# Designing a minibinder for a DUF4404 family protein from Amycolatopsis

Target sequence: MGDRFDLRGAHVSGSAVGSHSRVYHQSGPGLPVADLLAALAAARADIVAAAPEADRDEVRAEVGKIEEELQRDTPRGTVVANRWQTVTTVVGAISEPLVKITELITKLFG

Starting binder: MKKKKKKDDDDDDDELDELLEEAVSSGNDEKYIKYMKVFAKKRAKKAGGEEAAEKVLKRVKRAFALFKPLYEVLRKKKNQ

All structures and outcomes here come from computed predictions, not from measurements of binding.

## Design 1: L16E and A63S

Problem: Binder Leu16 grazes target Asn82, and binder Ala63 rests against target Thr88 and Thr89. What happens when both become polar?

Solution: The modelled interaction gets weaker, so the starting binder remains the running best. Glu16 hydrogen-bonds to Asn82, and Ser63 to target Gln85, Thr88 and Thr89, but binder Arg43 loses its salt bridge to target Glu58. The new bonds may not repay the cost of taking polar groups out of water.

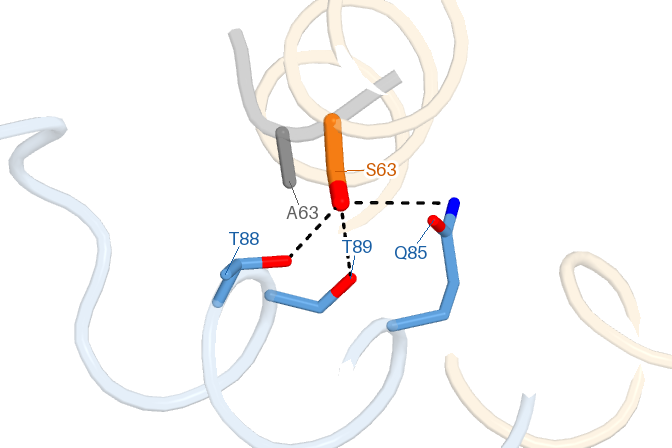
A63S beside Gln85, Thr88 and Thr89, with the old side chain gray, the new one orange and target residues blue. Each close-up shows one of several predicted models, with close polar atoms joined by dashes; the text goes by what most predictions agree on, which may be fewer bonds.

## Design 2: L20W and F39L

Problem: Binder Leu20 lies against target Thr78 and Asn82, while binder Phe39 covers target Gln85, Thr86 and Thr89. Can one grow while the other shrinks?

Solution: Computed binding drops sharply, and no reliable placement emerges. Tryptophan may crowd its site, or leucine may cover too little of the target helix.

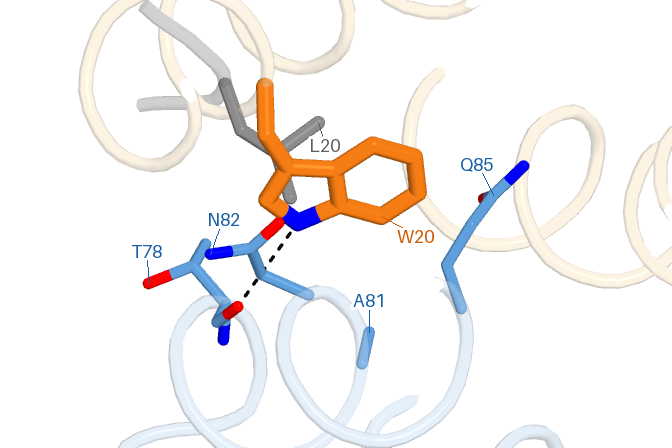
L20W with target Thr78, Ala81, Asn82 and Gln85.

## Design 3: E21I, A63V and L74A

Problem: Binder Glu21 hydrogen-bonds to target Thr78. Binder Ala63 meets target Thr88 and Thr89, and binder Leu74 meets target Gly77 and Phe109. How do these nonpolar replacements fare?

Solution: The modelled interaction gets much weaker, and the binder sits differently. Ile21 now contacts target Val99, Val63 meets target Thr106, and Ala74 brushes target Ile94. Losing a hydrogen bond and reshaping the packing may together undermine the original arrangement.

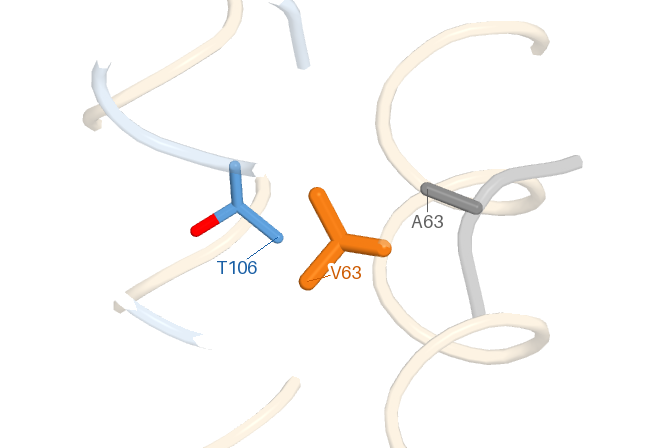
A63V with target Thr106, the old binder superimposed on the new.

## Design 4: D13P, L16I and R43H

Problem: Binder Asp13 forms a salt bridge with target Lys65, touches target Arg83 and lies near the like-charged target Glu62. Binder Leu16 skims target Asn82, and binder Arg43 pairs with target Glu58. What do these swaps do?

Solution: Computed binding goes far down, leaving the binder's position uncertain. Likely causes are the removal of salt-bridging charges and the disruption proline brings to a helix.

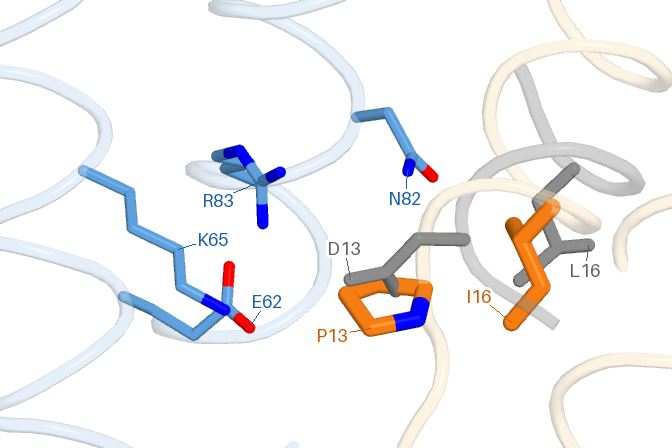
D13P and L16I with target Glu62, Lys65, Asn82 and Arg83.

## Design 5: Y35R and F67L

Problem: Binder Tyr35 touches and hydrogen-bonds to target Asn82, and binder Phe67 leans on target Ala81 and Gln85. What follows when both rings go?

Solution: The result is a weaker modelled interaction. Arg35 hydrogen-bonds to Asn82 and Gln85, and Leu67 contacts target Trp84 and Gln85, while binder Phe64 loses touch with Gln85. Flexible arginine may be a poor substitute for tyrosine's flat surface, though either swap could be responsible.

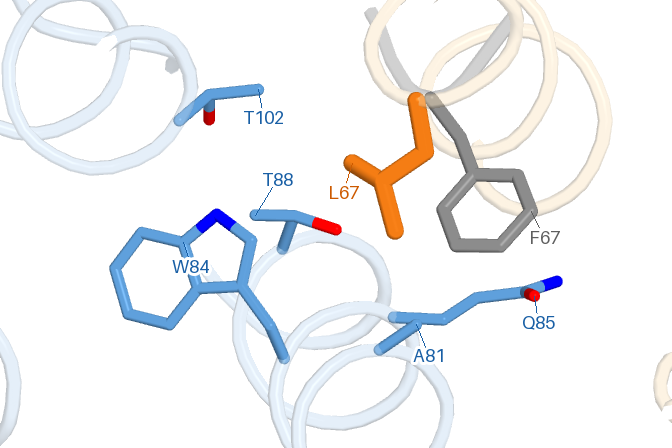
F67L amid target Ala81, Trp84, Gln85, Thr88 and Thr102.

## Design 6: D17Y and R62K

Problem: Binder Asp17 touches target Val79, hydrogen-bonds to target Asn82 and forms a salt bridge with target Arg83. Binder Arg62 lies along target Ile94. How do tyrosine and lysine compare?

Solution: Computed binding falls steeply, with no trustworthy model of the complex. Lysine keeps the charge at 62, so suspicion falls more on replacing a compact acid with a bulky neutral ring.

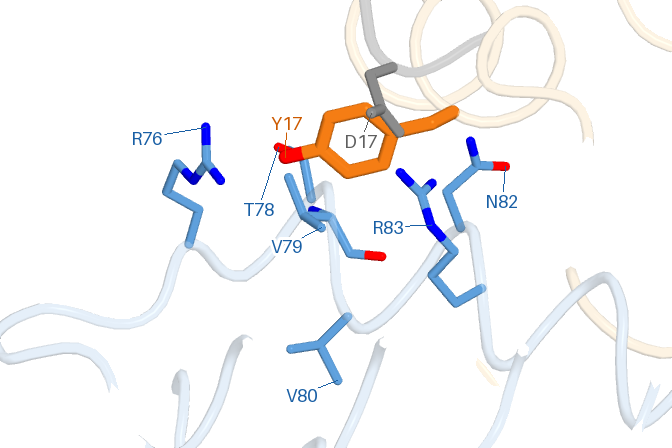
D17Y overlaid on the earlier pose, near target Thr78, Val79, Asn82 and Arg83.

## Design 7: E21Y, A63S and V73Q

Problem: Binder Glu21 bonds to target Thr78, binder Ala63 sits against target Thr88 and Thr89, and binder Val73 touches target Thr106 and Gly110. Which way does this combination move the prediction?

Solution: The modelled interaction becomes far weaker, and the binder has no dependable placement. The loss exceeds that of design 1, which also carries Ser63, so the added bulk at 21 or 73 may contribute.

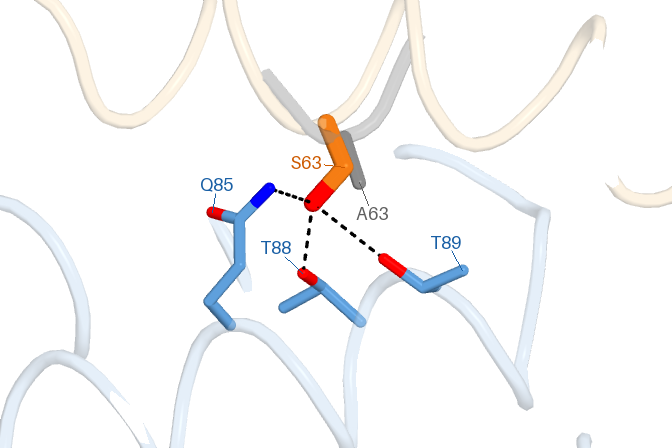
A63S next to target Gln85, Thr88 and Thr89.

## Design 8: D17N, V60Y and A63H

Problem: Binder Asp17 engages target Val79, Asn82 and Arg83. Binder Val60 and Ala63 both touch target Thr89, with Ala63 also meeting target Thr88. What comes of neutralizing the acid and adding rings?

Solution: Computed binding goes down a long way. Asn17 keeps the Asn82 hydrogen bond but loses the Arg83 salt bridge. Tyr60 bonds to target Gln85, and His63 to the backbone of target Thr88 and Gly92. Binder Asp13 loses target Lys65 and Arg83, suggesting that the rings gain contacts at the expense of fit elsewhere.

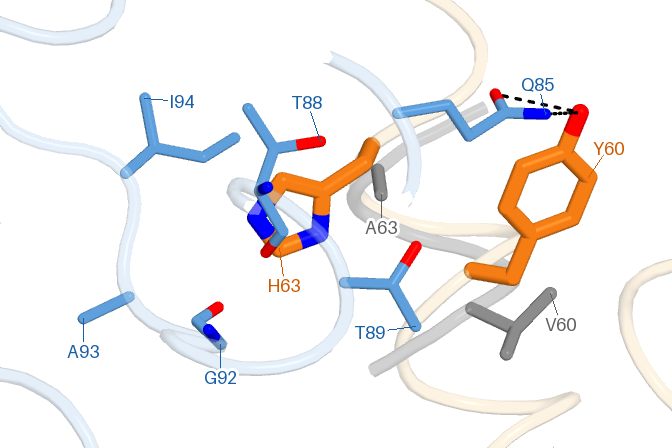
A63H and V60Y with target Gln85, Thr88, Thr89, Gly92 and Ile94.

## Design 9: D10E, R59K and L70I

Problem: Binder Asp10 has no lasting target contact. Binder Arg59 touches target Thr89 and Gly92 and bonds to the backbone of target Val90. Binder Leu70 meets target Ala81, Ile105 and Thr106. Do conservative swaps matter here?

Solution: The modelled interaction gets stronger, and all three swaps enter the running best. Glu10 just reaches target Lys65, and Lys59 keeps its packing without the backbone bond. Ile70 adds target Thr102 to its neighbours. Its branched shape may fit this helix better, but no swap is tested alone.

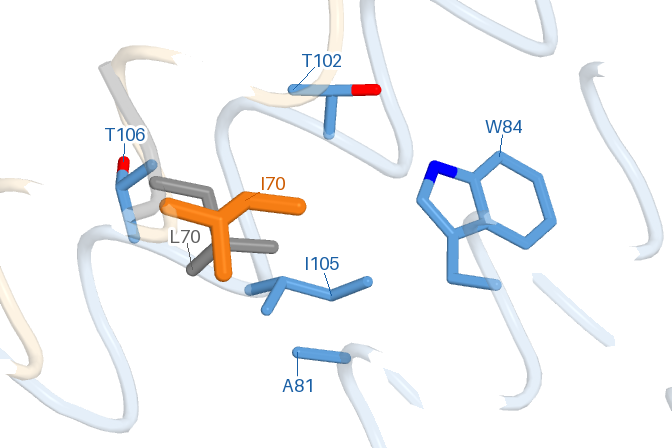
L70I among target Ala81, Trp84, Thr102, Ile105 and Thr106.

## Design 10: L16M and L74R

Problem: Binder Leu16 lightly touches target Asn82, and binder Leu74 now nestles against target Gly77, Thr78 and Phe109. What do longer side chains bring?

Solution: They bring a large drop in computed binding. Met16 makes a backbone hydrogen bond with Asn82, but Arg74 finds no consistent partner, and binder Asp17 loses its salt bridge to target Arg83. A charge probably suits the largely nonpolar patch around Phe109 poorly.

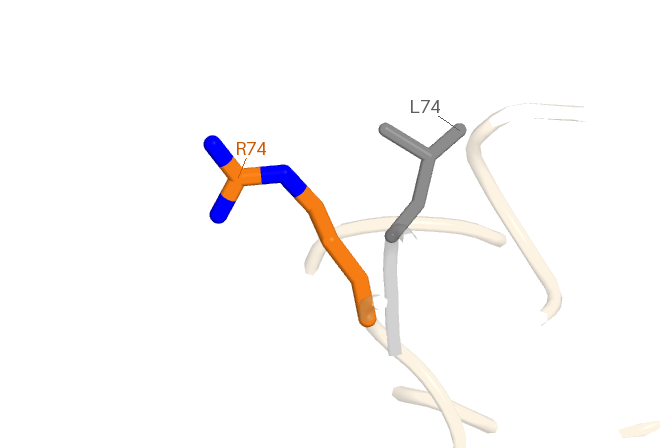
L74R with the old binder superimposed on the new, and no target residue near enough to draw.

## Design 11: F67T and V73A

Problem: Binder Phe67 contacts target Ala81 and Gln85, and binder Val73 contacts target Thr106 and Gly110. What is the effect of shrinking both?

Solution: Computed binding goes up, making this the running best. Thr67 hydrogen-bonds to Gln85 and fits against it and target Thr88. Ala73 only skims Thr106, Gly110 and target Phe109, while binder Val24 gains contact with target Thr78. Threonine offers Gln85 a polar partner that neither phenylalanine nor leucine can, which may help, though the swaps share the credit.

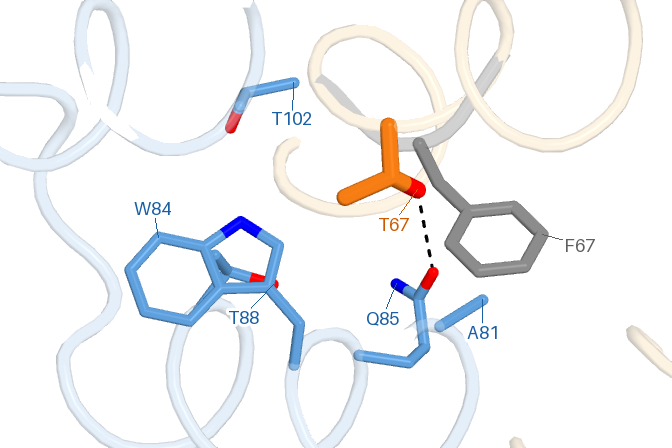
F67T amid target Ala81, Trp84, Gln85, Thr88 and Thr102.

## Design 12: D17Q and L66Q

Problem: In the running best, binder Asp17 hydrogen-bonds to target Asn82, and binder Leu66 sits among target Thr88, Ile94, Val99 and Thr102. How does glutamine fare at both sites?

Solution: The modelled interaction gets much weaker, and the prediction cannot place the binder with confidence. Glutamine removes the charge at 17 and puts a polar amide into the greasy site at 66; either could be costly.

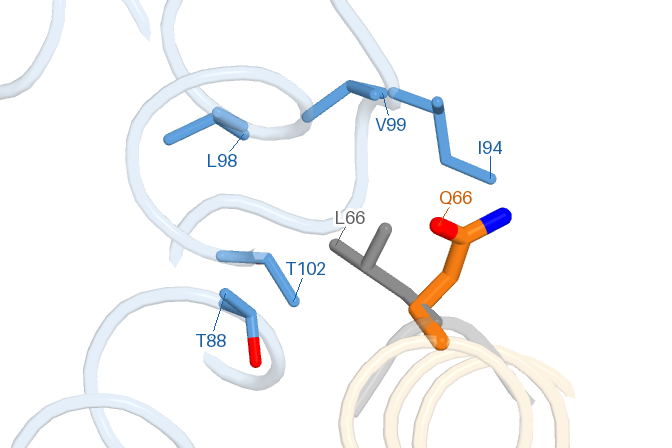
L66Q with target Thr88, Ile94, Leu98, Val99 and Thr102.

## Design 13: D17Q and F39M

Problem: Binder Asp17 bonds to target Asn82, and binder Phe39 spans target Gln85, Thr86 and Thr89. What changes with more flexible side chains?

Solution: Down goes computed binding, by a wide margin. Gln17 merely brushes Asn82 and target Arg83, and Met39 only grazes Thr86. Binder Tyr71 gains bonds to target Ala81 and Asn82, but binder Asp13 loses its salt bridge to Arg83. Methionine seems unable to match the ring's coverage, although Gln17 may explain much of the loss.

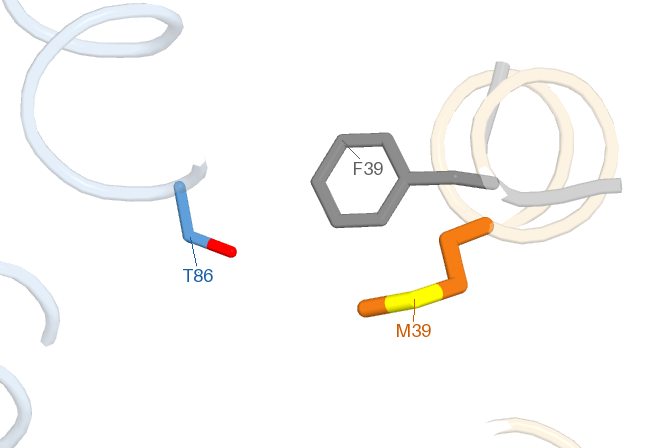
F39M near target Thr86, the old binder superimposed on the new.

## Design 14: E21D, V56A and L66Q

Problem: Binder Glu21 hydrogen-bonds to target Thr78, binder Val56 has no regular target partner, and binder Leu66 contacts target Thr88, Ile94, Val99 and Thr102. What results from shortening the first two and making the third polar?

Solution: The modelled interaction gets weaker. Asp21 loses the hydrogen bond, probably for lack of reach, and Ala56 stays clear of the target. Gln66 makes only glancing contact with target Ile94, Leu98 and Thr102, while binder Arg62 loses Ile94. This fits a preference for a hydrophobic side chain at 66.

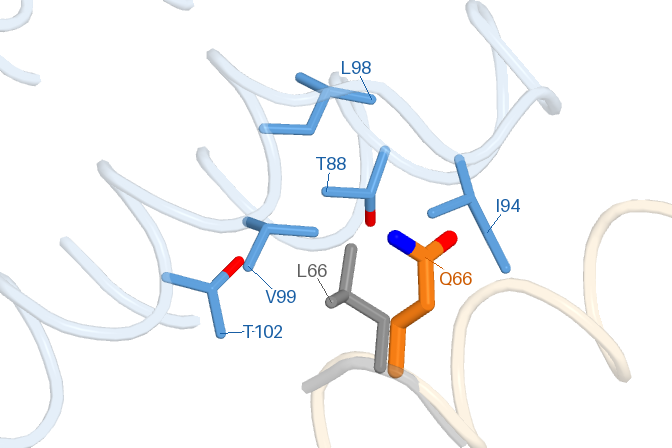
L66Q beside target Thr88, Ile94, Leu98, Val99 and Thr102.

## Design 15: D13Y, D17T and P69Y

Problem: Binder Asp13 pairs with target Arg83 near target Glu62, binder Asp17 bonds to target Asn82, and binder Pro69 grazes target Thr106. How do hydroxyl-bearing replacements compare?

Solution: Computed binding goes down. Tyr13 bonds to the backbone of target Val79 and Arg83, Thr17 retains the Asn82 bond, and Tyr69 still only grazes Thr106. Binder Glu10 takes over the Arg83 salt bridge, but binder Val24 and Leu66 lose target Thr78 and Thr88, respectively. These mixed changes do not clearly explain the result.

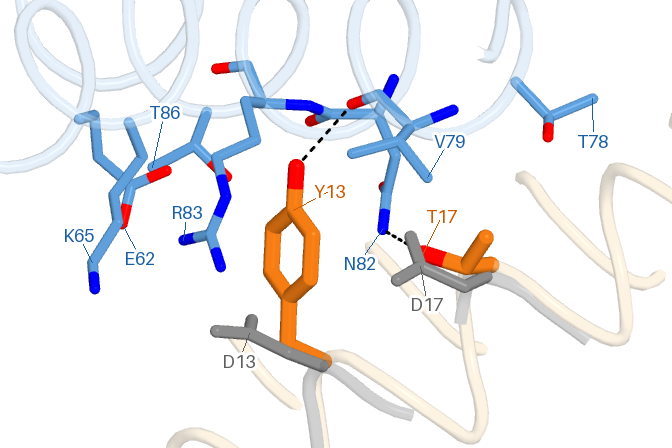
D13Y and D17T with target Glu62, Lys65, Val79, Asn82 and Arg83.

## Design 16: D17Q and K45R

Problem: Binder Asp17 hydrogen-bonds to target Asn82, whereas binder Lys45 makes no persistent target contact. What does this pair of swaps do?

Solution: A far weaker modelled interaction follows. Gln17 only skims Asn82 and target Val79, and binder Leu20 and Val24 lose target Thr78. Since Arg45 also stays off the target, the swap at 17 is the likelier cause.

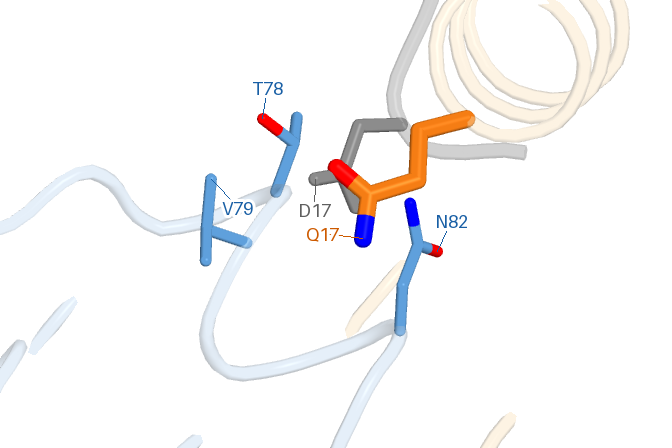
D17Q with target Thr78, Val79 and Asn82.

## Design 17: D17Q and K41E

Problem: Binder Asp17 bonds to target Asn82, and binder Lys41 has no stable target contact. What happens when Gln17 comes with a charge reversal at 41?

Solution: Computed binding drops heavily. Gln17 touches Asn82 without a hydrogen bond, Glu41 remains off the target, and binder Asp13 loses its salt bridge to target Arg83. Every design carrying D17Q suffers a large predicted loss, whatever accompanies it, which suggests that this site prefers the short, charged aspartate.

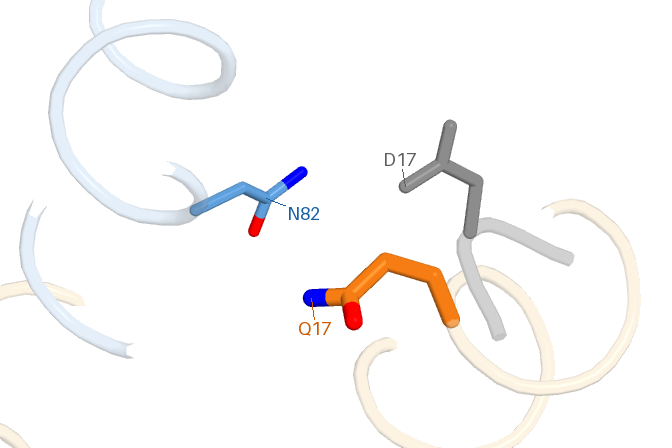
D17Q near target Asn82, the old binder superimposed on the new.

## What this target wants from a binder

The overall best is design 11, carrying D10E, R59K, F67T, L70I and V73A. Its modelled interaction is far stronger than the starting binder's, and its interface is predicted with confidence.

Final sequence: MKKKKKKDDEDDDDELDELLEEAVSSGNDEKYIKYMKVFAKKRAKKAGGEEAAEKVLKKVKRAFALTKPIYEALRKKKNQ

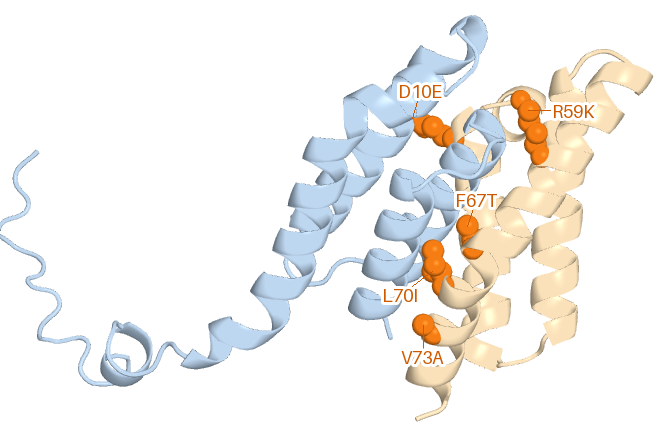
The whole final complex, with the target pale blue, the binder pale orange and the changed side chains as orange spheres.

Because the swaps come in groups, preferences at single positions are inferences. Along the target helix bearing Thr78, Asn82 and Gln85, the predictions favor polar partners of the right length: binder Glu21 for Thr78, Asp17 and Tyr35 for Asn82, and Thr67 for Gln85. They also favor keeping complementary charges, with binder Asp13 facing target Arg83, and binder Arg43 and Lys46 facing target Glu58.

Nonpolar side chains carry much of the remaining interface. Binder Leu20 rests on target Thr78, and binder Phe39, Val60 and Ala63 gather around target Thr89. Binder Leu66 suits target Ile94 and Val99, Ile70 suits target Thr102 and Ile105, and Leu74 suits target Phe109, with a small Ala73 alongside.

The predictions argue against replacing binder Asp17, enlarging Ala63, giving up the Phe39 ring, or putting polar groups at 66 and 74. New hydrogen bonds alone do not ensure stronger computed binding, and the favored designs make their gains while preserving most of the existing fit.